A glutamine sits in the middle of this binding site, a polar side chain on a helix that also presents leucines, an isoleucine and a glutamate. It belongs to an ABM domain-containing protein from Aspergillus, the target for a series of nanobody mutants.

Target sequence: MSAEEVNVVAIMYPKPGKHDELSSHLSELTRQVQAHEPDTLIYYAFSIKDGNEIMVVERYRNQEALQIHLLNPYFQDFGKKAKELMERPYDVKVGSGFLSGSASVTRA

Starting nanobody: QVQLQESGGGLVQPGGSLRLSCAASGFTFSDYTMSWVRQAPGKGLEVVSDIKPKTGKKYYADSVRGRFTISRDNAKNTLYLQMNSLKPEDTAVYYCAKISYDPFSGGGYYRGPGTQVTVSS

Predicted complex (target, then binder):
Amino acid sequence: MSAEEVNVVAIMYPKPGKHDELSSHLSELTRQVQAHEPDTLIYYAFSIKDGNEIMVVERYRNQEALQIHLLNPYFQDFGKKAKELMERPYDVKVGSGFLSGSASVTRA
Amino acid sequence: QVQLQESGGGLVQPGGSLRLSCAASGFTFSDYTMSWVRQAPGKGLEVVSDIKPKTGKKYYADSVRGRFTISRDNAKNTLYLQMNSLKPEDTAVYYCAKISYDPFSGGGYYRGPGTQVTVSS
């Protein structure tokens, strides 16, 4: 992974009873990312075990790829819909490349 | 609330020049990286240039390096893009953007409505 790649982790907090509706909007967002953002390298989500939270894991080729994701109208539309479905604003943490001396493990 | 308003676009012949301006309000302008982003007809968004708040360090896409100059006036809350030696390939809507990773920043208003630049004979 290059030193320019950007990693993002986001945690969303659905209102009681709104997990599935929020997940549906997130699935649509993911389809838009797949179709329009070739420099968004990783973009997936999963539910937190024993909780209502949704975690999103993201990786971008560089800072500019992240800027494009944030500026796309479909991301902004997702944000408006999601705001009504969450009990609090989502948390986001932005990181640079992998830690020095660590390796990415991927198995076939 | 974050507000960004671009101006200065128009029709210009190849080789001509334009200067874009972006008036900003609703946030502490001097604290943020500001960016010019464009969208050509039928194409995706492209970051043209950005400028860091404290250092003033500038980024340019390879397609515009040497022809475009980004600048900012923090006293006037204004971002600029001087575009020289314009080419038909520069035809696009140009957007001013505030760069923020803060999840509590103004939701869907990271960019203005844009200004059209058309480079044509």

Every structure and every effect on binding described here came from computation rather than experiment.

In the starting model, that glutamine, target Q67, formed a hydrogen bond with binder S35 in CDR1. The nanobody's framework residues L45 and V47 lay along the same helix, CDR2 faced target E64, and CDR3 reached toward target Y90 and V94. Residues are numbered sequentially along each chain, without an antibody scheme. Each mutant was compared with the parent sequence, meaning the best design up to that point.

## Mutant 1: G107->L

The CDR3 replacement G107->L left predicted binding about the same and was not kept. Glycine had made no lasting contact, whereas leucine rested against target Y90. Meanwhile, binder A97 lost touch with target L71, so the gain and the loss may have cancelled.

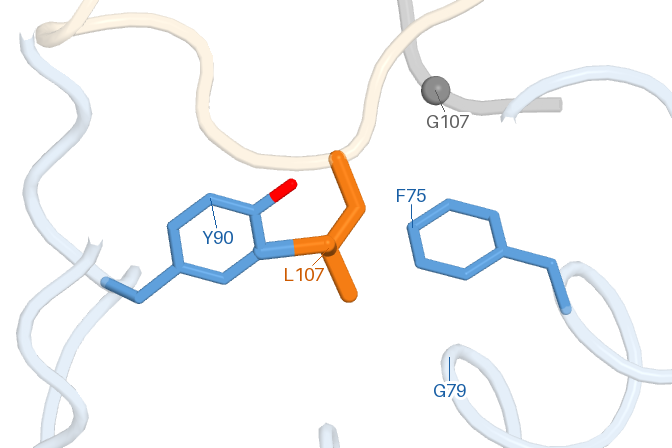
G107->L near target F75, G79 and Y90, with the old residue overlaid on the new pose in gray, the new side chain in orange and the target in blue. The close-ups each come from a single predicted structure, whose polar contacts are dashed; the discussion ignores those that don't recur across predictions.

## Mutant 2: P103->L

P103->L, also in CDR3, was predicted to stabilize the complex, and this mutant became the parent sequence. Proline had touched target Y90, while leucine reached L70 and F75 as well, plausibly covering more hydrophobic surface. Its neighbors gained too: binder Y101 formed a hydrogen bond to target Q63, and binder F104 met target Y90.

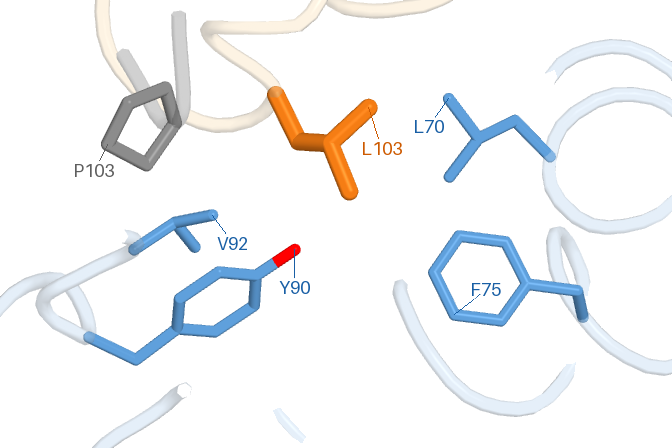
P103->L with target L70, F75, Y90 and V92.

## Mutant 3: G107->L alongside L103

On the new parent sequence, G107->L was expected to hurt and was dropped. Where glycine had no regular partner, leucine now only grazed target Q76. Binder L103 already lay against target Y90, which may have left the added leucine nowhere useful to go.

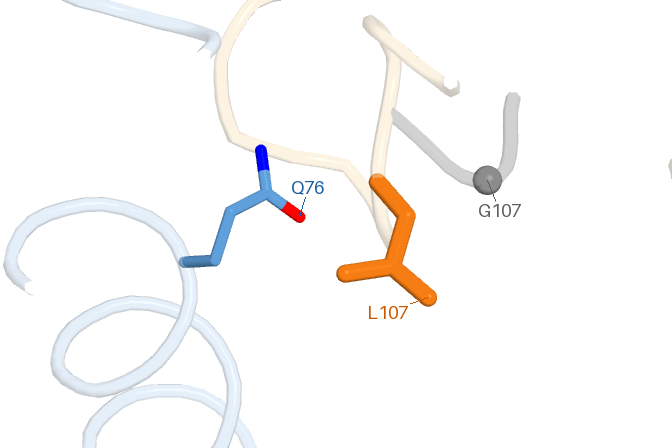
G107->L beside target Q76, with the earlier binder overlaid on the new pose.

## Mutant 4: I99->S + L103->V + F104->L

Together, I99->S + L103->V + F104->L were predicted to destabilize the complex. Each made a CDR3 side chain smaller. Serine gave up isoleucine's contact with target Q67, valine kept target F75 but lost L70 and Y90, and L104 held target M86 and P89 but not Y90. A hydrogen bond from binder D50 to Q67 also disappeared. The losses were too widespread to blame on one replacement.

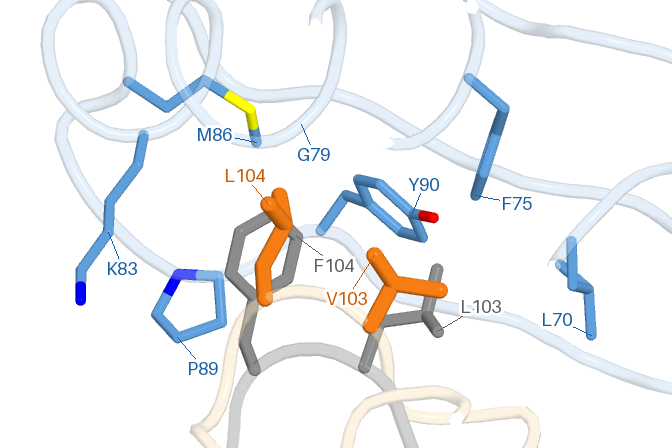
F104->L and L103->V among target L70, F75, M86, P89 and Y90.

## Mutant 5: I99->P

I99->P was expected to hurt binding. Isoleucine had leaned on target Q67, which proline hardly reached, and binder D50 again lost its hydrogen bond to that glutamine. A new contact between binder V37 and target L71 apparently could not make up the difference.

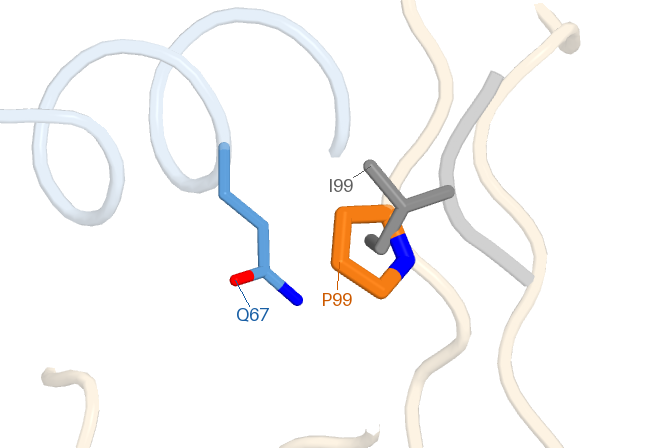
I99->P next to target Q67.

## Mutant 6: Y59->L

In CDR2, Y59->L was predicted to destabilize the complex. The tyrosine had lain against target E64, whereas leucine merely brushed E64 and M1. Binder Y60 gained a backbone hydrogen bond to target M1, and binder F104 traded target Y90 for R88. However, binder S35 lost its bond to target Q67 and binder L103 left target L70, suggesting a disturbance well beyond the replaced residue.

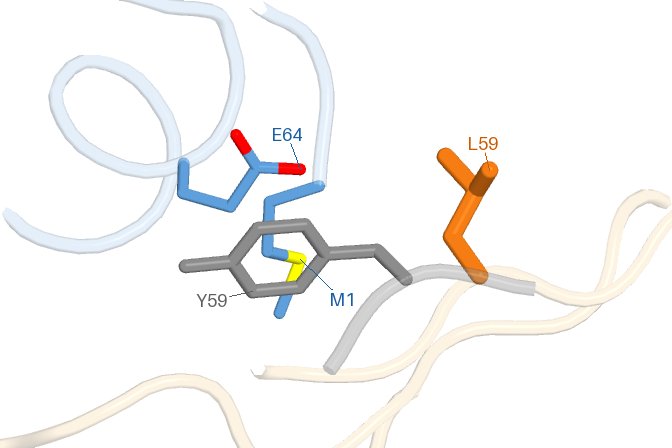
Y59->L with target M1 and E64.

## Mutant 7: G107->L + Y109->A

The CDR3 pair G107->L + Y109->A was expected to help, and both were carried forward. Position 107, previously unengaged, now met target L70. Alanine preserved the tyrosine's contacts with target L70 and L71 and added a backbone hydrogen bond to Q76. Framework residues V37 and R111 also closed on target L71, although binder L103 released target L70 and F75, and binder F104 released Y90.

Removing the bulky tyrosine may have let the loop settle with room for the leucine. Alanine was never tried alone, so the credit cannot be divided.

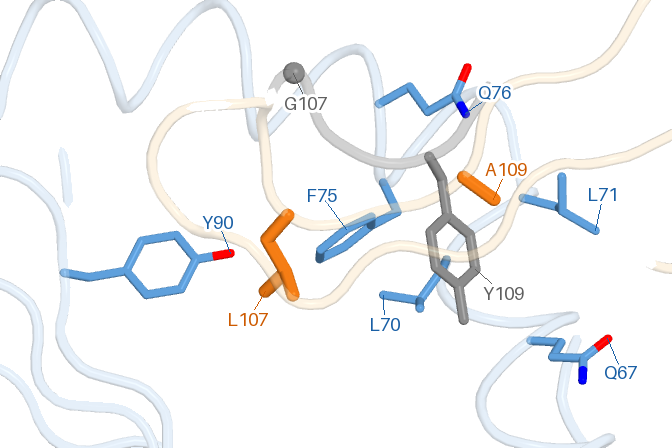
Y109->A and G107->L among target L70, L71, F75, Q76 and Y90.

## Mutant 8: Y101->I

Y101->I was predicted to stabilize the complex and joined the parent sequence. This CDR3 position kept its contact with target L66 but gave up its hydrogen bond to Q63. Over in CDR2, binder K52 formed a salt bridge with target E64. The benefit may therefore have been indirect, with a changed fit bringing the opposite charges together.

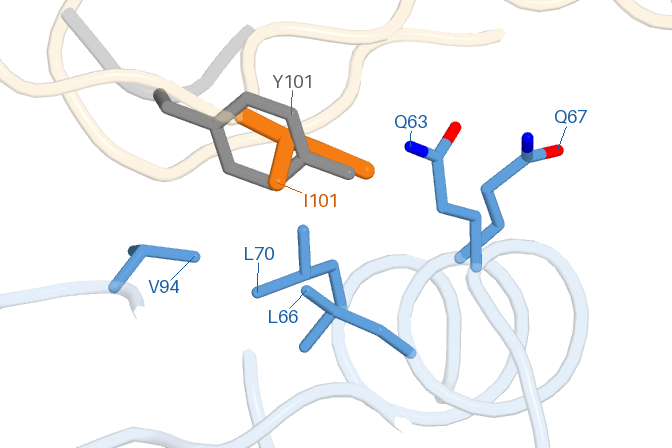
Y101->I near target Q63, L66, Q67, L70 and V94, with the earlier binder overlaid on the new pose.

## Mutant 9: S35->T

S35->T was expected to hurt badly. Serine's hydrogen bond to target Q67 gave way to a glancing touch. The K52 salt bridge went too, as did the contacts of binder L45 with target N72 and binder R111 with target L71. New contacts from binder Y59 to target S2 and binder I99 to target L71 did not compensate. Threonine retains a hydroxyl, but its extra methyl group probably spoiled the geometry in a tight space.

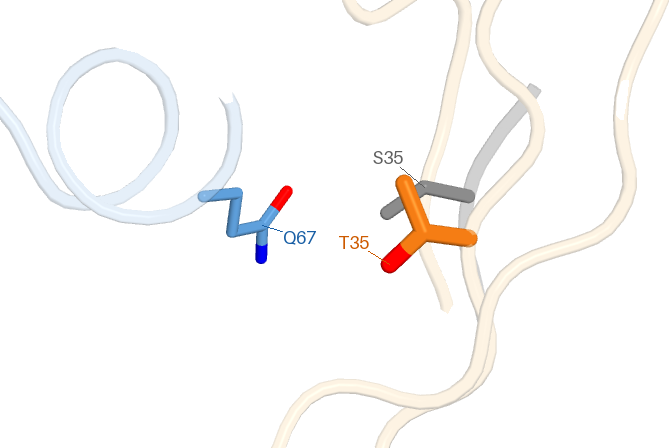
S35->T facing target Q67.

## Mutant 10: S100->N + L103->P + S105->D

The CDR3 combination S100->N + L103->P + S105->D made no appreciable difference to predicted stability and was set aside. Neither serine had held the target; asparagine just skimmed target L70, and aspartate found no partner. Position 103 moved from target K93 to V94, and binder I101 picked up target Q63.

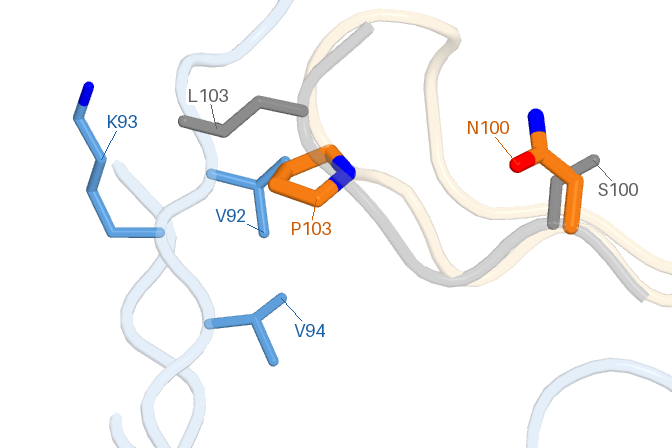
L103->P and S100->N with target V92, K93 and V94.

## Mutant 11: Y59->H

A less stable complex was predicted for Y59->H. Histidine stayed against target E64, as tyrosine had, and even added a hydrogen bond to it. But binder K52 lost its salt bridge to E64 and bonded to target Q63 instead. The new hydrogen bonds seem to have been a poor exchange for the charge pair.

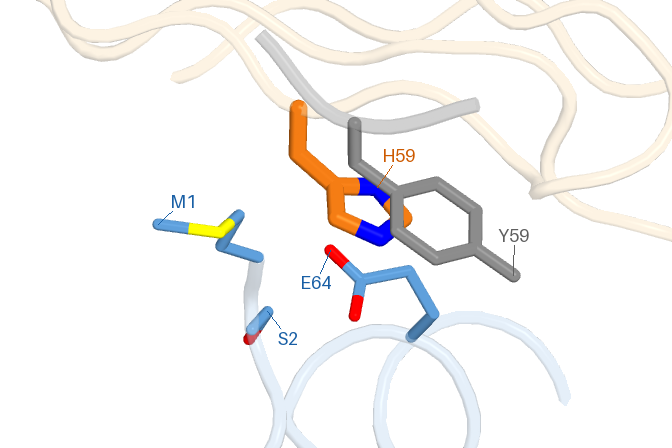
Y59->H near target M1, S2 and E64.

## Mutant 12: S100->N + L103->P + F104->K

S100->N + L103->P + F104->K was expected to help and became the parent sequence. Where leucine had touched target K93, proline sat against both V92 and V94, a nonpolar strand surface suited to its ring. N100 again only skimmed target L70, and neither phenylalanine nor lysine at 104 made a lasting contact.

This mutant differed from mutant 10 only in having K104 and retaining S105. Those residues may have influenced how the loop lay, but direct contacts do not explain their role.

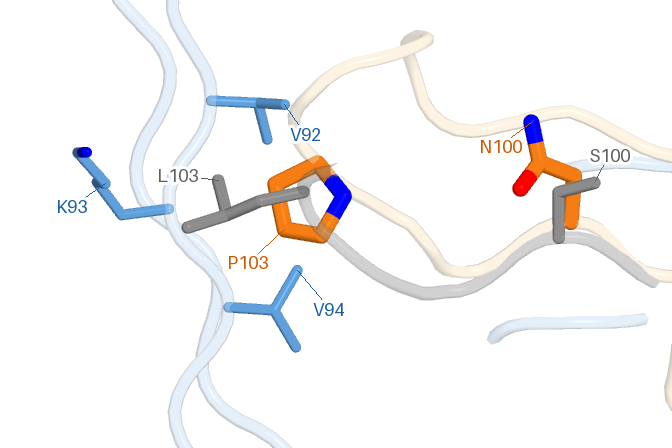
L103->P and S100->N beside target V92, K93 and V94.

## Mutant 13: L107->V

L107->V was predicted to be roughly neutral, so leucine stayed. By now it spanned target L70, V92 and V94, and the shorter valine kept L70 and V92. Reaching V94 from here appeared dispensable, perhaps because binder P103 also covered it.

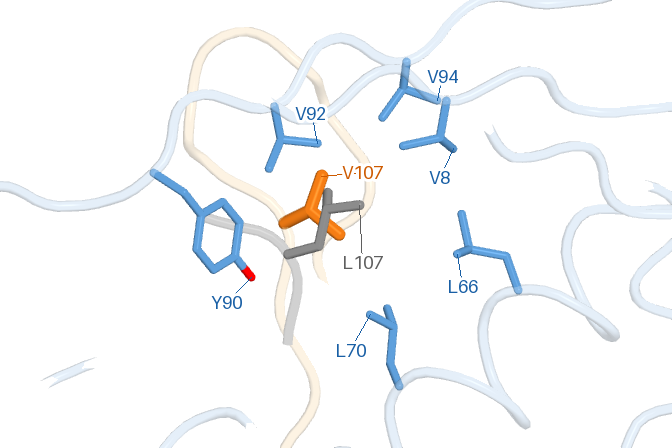
L107->V among target V8, L66, L70, Y90, V92 and V94.

## Mutant 14: Y59->Q

The replacement Y59->Q was expected to hurt. Glutamine made only faint contact with target E64, and the salt bridge from binder K52 vanished. A flexible amide probably could not support the glutamate as the broad tyrosine ring had.

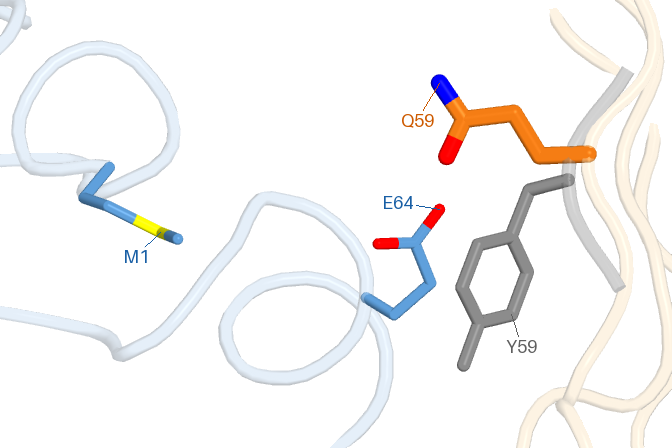
Y59->Q with target M1 and E64.

## Mutant 15: D50->L + P103->F

D50->L + P103->F was predicted to destabilize the complex severely. In CDR2, D50 had sat close to the like charge of target E64, but it had also hydrogen-bonded to target Q67. Leucine removed both the repulsion and the bond, scarcely touching either residue, and the K52 salt bridge was lost. Phenylalanine at 103 kept target V94 but not V92. Either replacement, or both, could have been responsible.

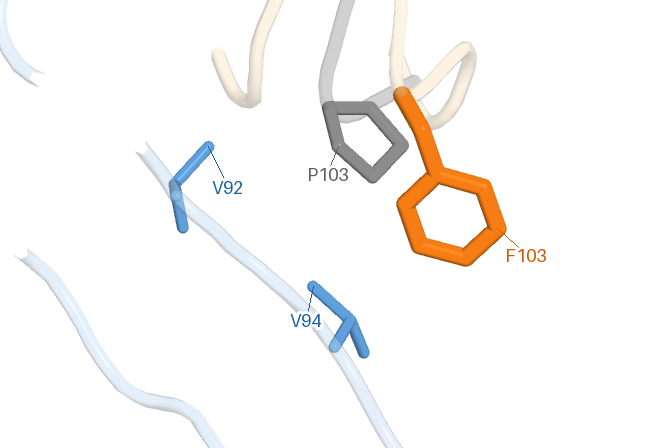
P103->F beside target V92 and V94.

## Mutant 16: I99->H

I99->H was expected to hurt a great deal. Histidine still pressed against target Q67, but that glutamine lost its contact with binder V47 and its hydrogen bond to binder D50. The K52 salt bridge also broke. A rigid, polar ring in place of isoleucine likely upset the arrangement around Q67.

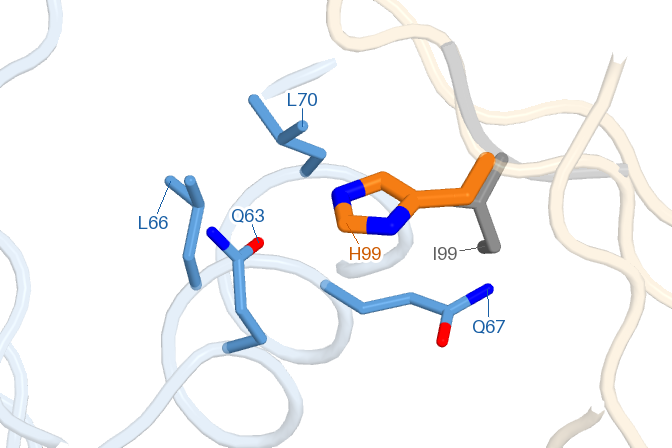
I99->H with target Q63, L66, Q67 and L70.

## Mutant 17: S35->R + Y110->F

Strong destabilization was predicted for S35->R + Y110->F. In the parent sequence, S35 bonded to target Q67, while Y110 in CDR3 lightly touched target L71. The mutant could not be placed reliably on the target, so its contacts are unknown. Crowding by arginine would fit the earlier threonine result, though the pair was not separated.

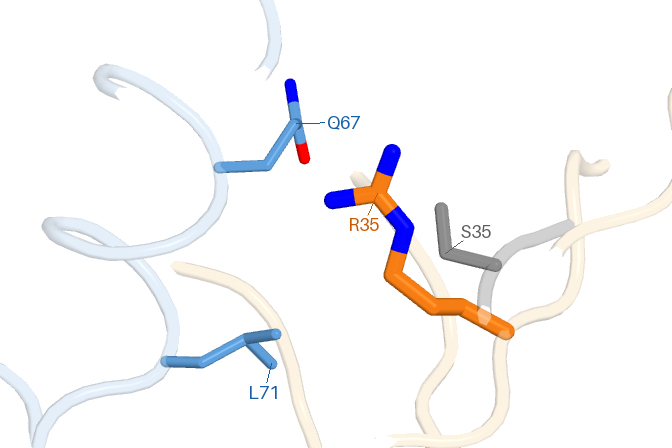
S35->R with target Q67 and L71.

## Mutant 18: Y59->M + I101->Q + A109->G

Combining Y59->M + I101->Q + A109->G was expected to hurt. Methionine kept contact with target E64 and added M1. Glutamine bonded to target Q63 and rested on L66, where isoleucine had by now been only loosely engaged. Glycine retained the backbone bond to target Q76 but, lacking alanine's methyl group, lost L70 and L71. The K52 salt bridge and binder R111's contact with L71 also went, and together these losses apparently outweighed the gains.

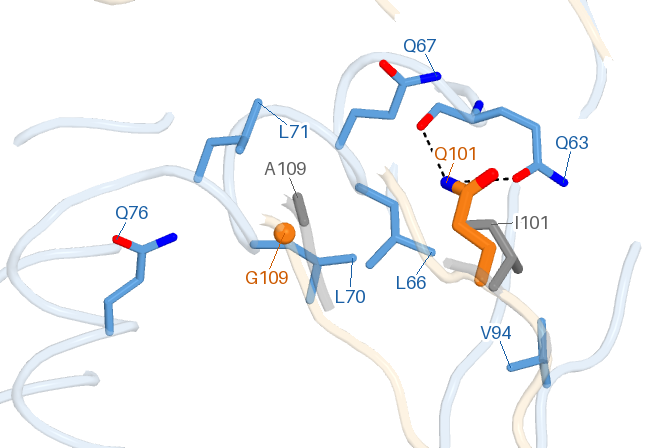
I101->Q and A109->G among target Q63, L66, L70, L71 and Q76.

## Mutant 19: K52->R

With K52->R, predicted binding was essentially unchanged, and lysine was retained. Arginine preserved the salt bridge to target E64 and added a hydrogen bond to Q63. The positive charge common to both residues seems to have been what mattered.

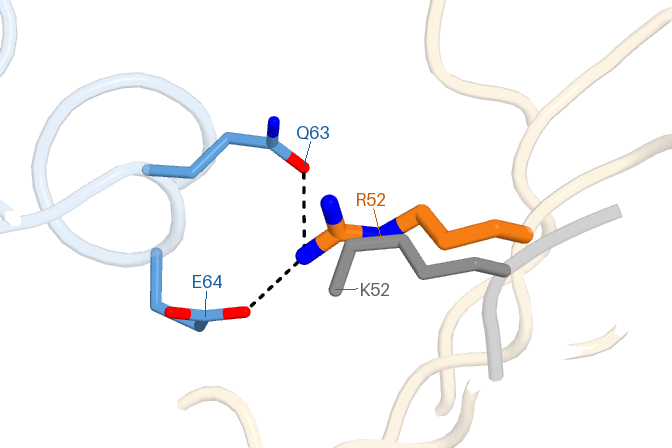
K52->R facing target Q63 and E64.

## What this target wants from a binder

The best design was mutant 12, predicted to form a far more stable complex than the starting nanobody. It carried S100->N + Y101->I + F104->K + G107->L + Y109->A, with position 103 back at its original proline.

Final sequence: QVQLQESGGGLVQPGGSLRLSCAASGFTFSDYTMSWVRQAPGKGLEVVSDIKPKTGKKYYADSVRGRFTISRDNAKNTLYLQMNSLKPEDTAVYYCAKINIDPKSGLGAYRGPGTQVTVSS

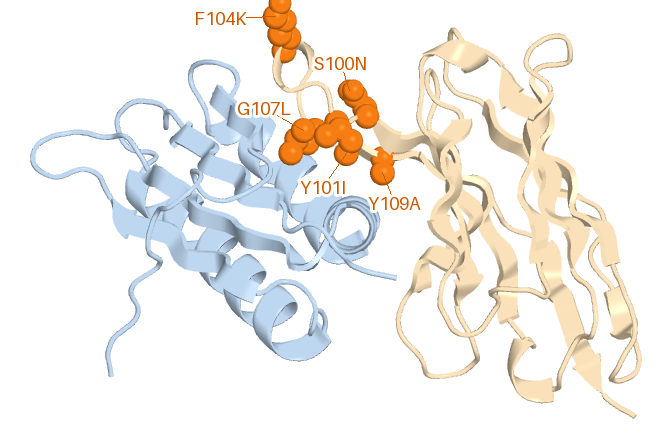
The final complex, with the target in pale blue, the binder in pale orange and the side chains that differ from the start as orange spheres.

Above all, the predictions favored a close fit around target Q67, with hydrogen bonds from binder S35 and D50 and aliphatic support from V47 and I99. At target E64, they favored a tyrosine at binder position 59 and a positive charge, lysine or arginine, at 52.

The rest of the preferred interface was largely hydrophobic. Binder V37, L45, A97 and R111 gathered around target L71, while a small alanine at 109 touched target L70 and L71 and bonded through its backbone to Q76. Proline at binder position 103, with leucine or valine at 107, covered the target strand at V92 and V94. These CDR3 preferences depended on the rest of the loop, as the differing results for G107->L showed.

The predictions argued against enlarging binder S35, replacing I99 or Y59, or assuming that D50 is expendable because it lies near a like charge. They also gave little reason to pursue an extra hydrogen bond at the expense of the E64 salt bridge or the fit around Q67.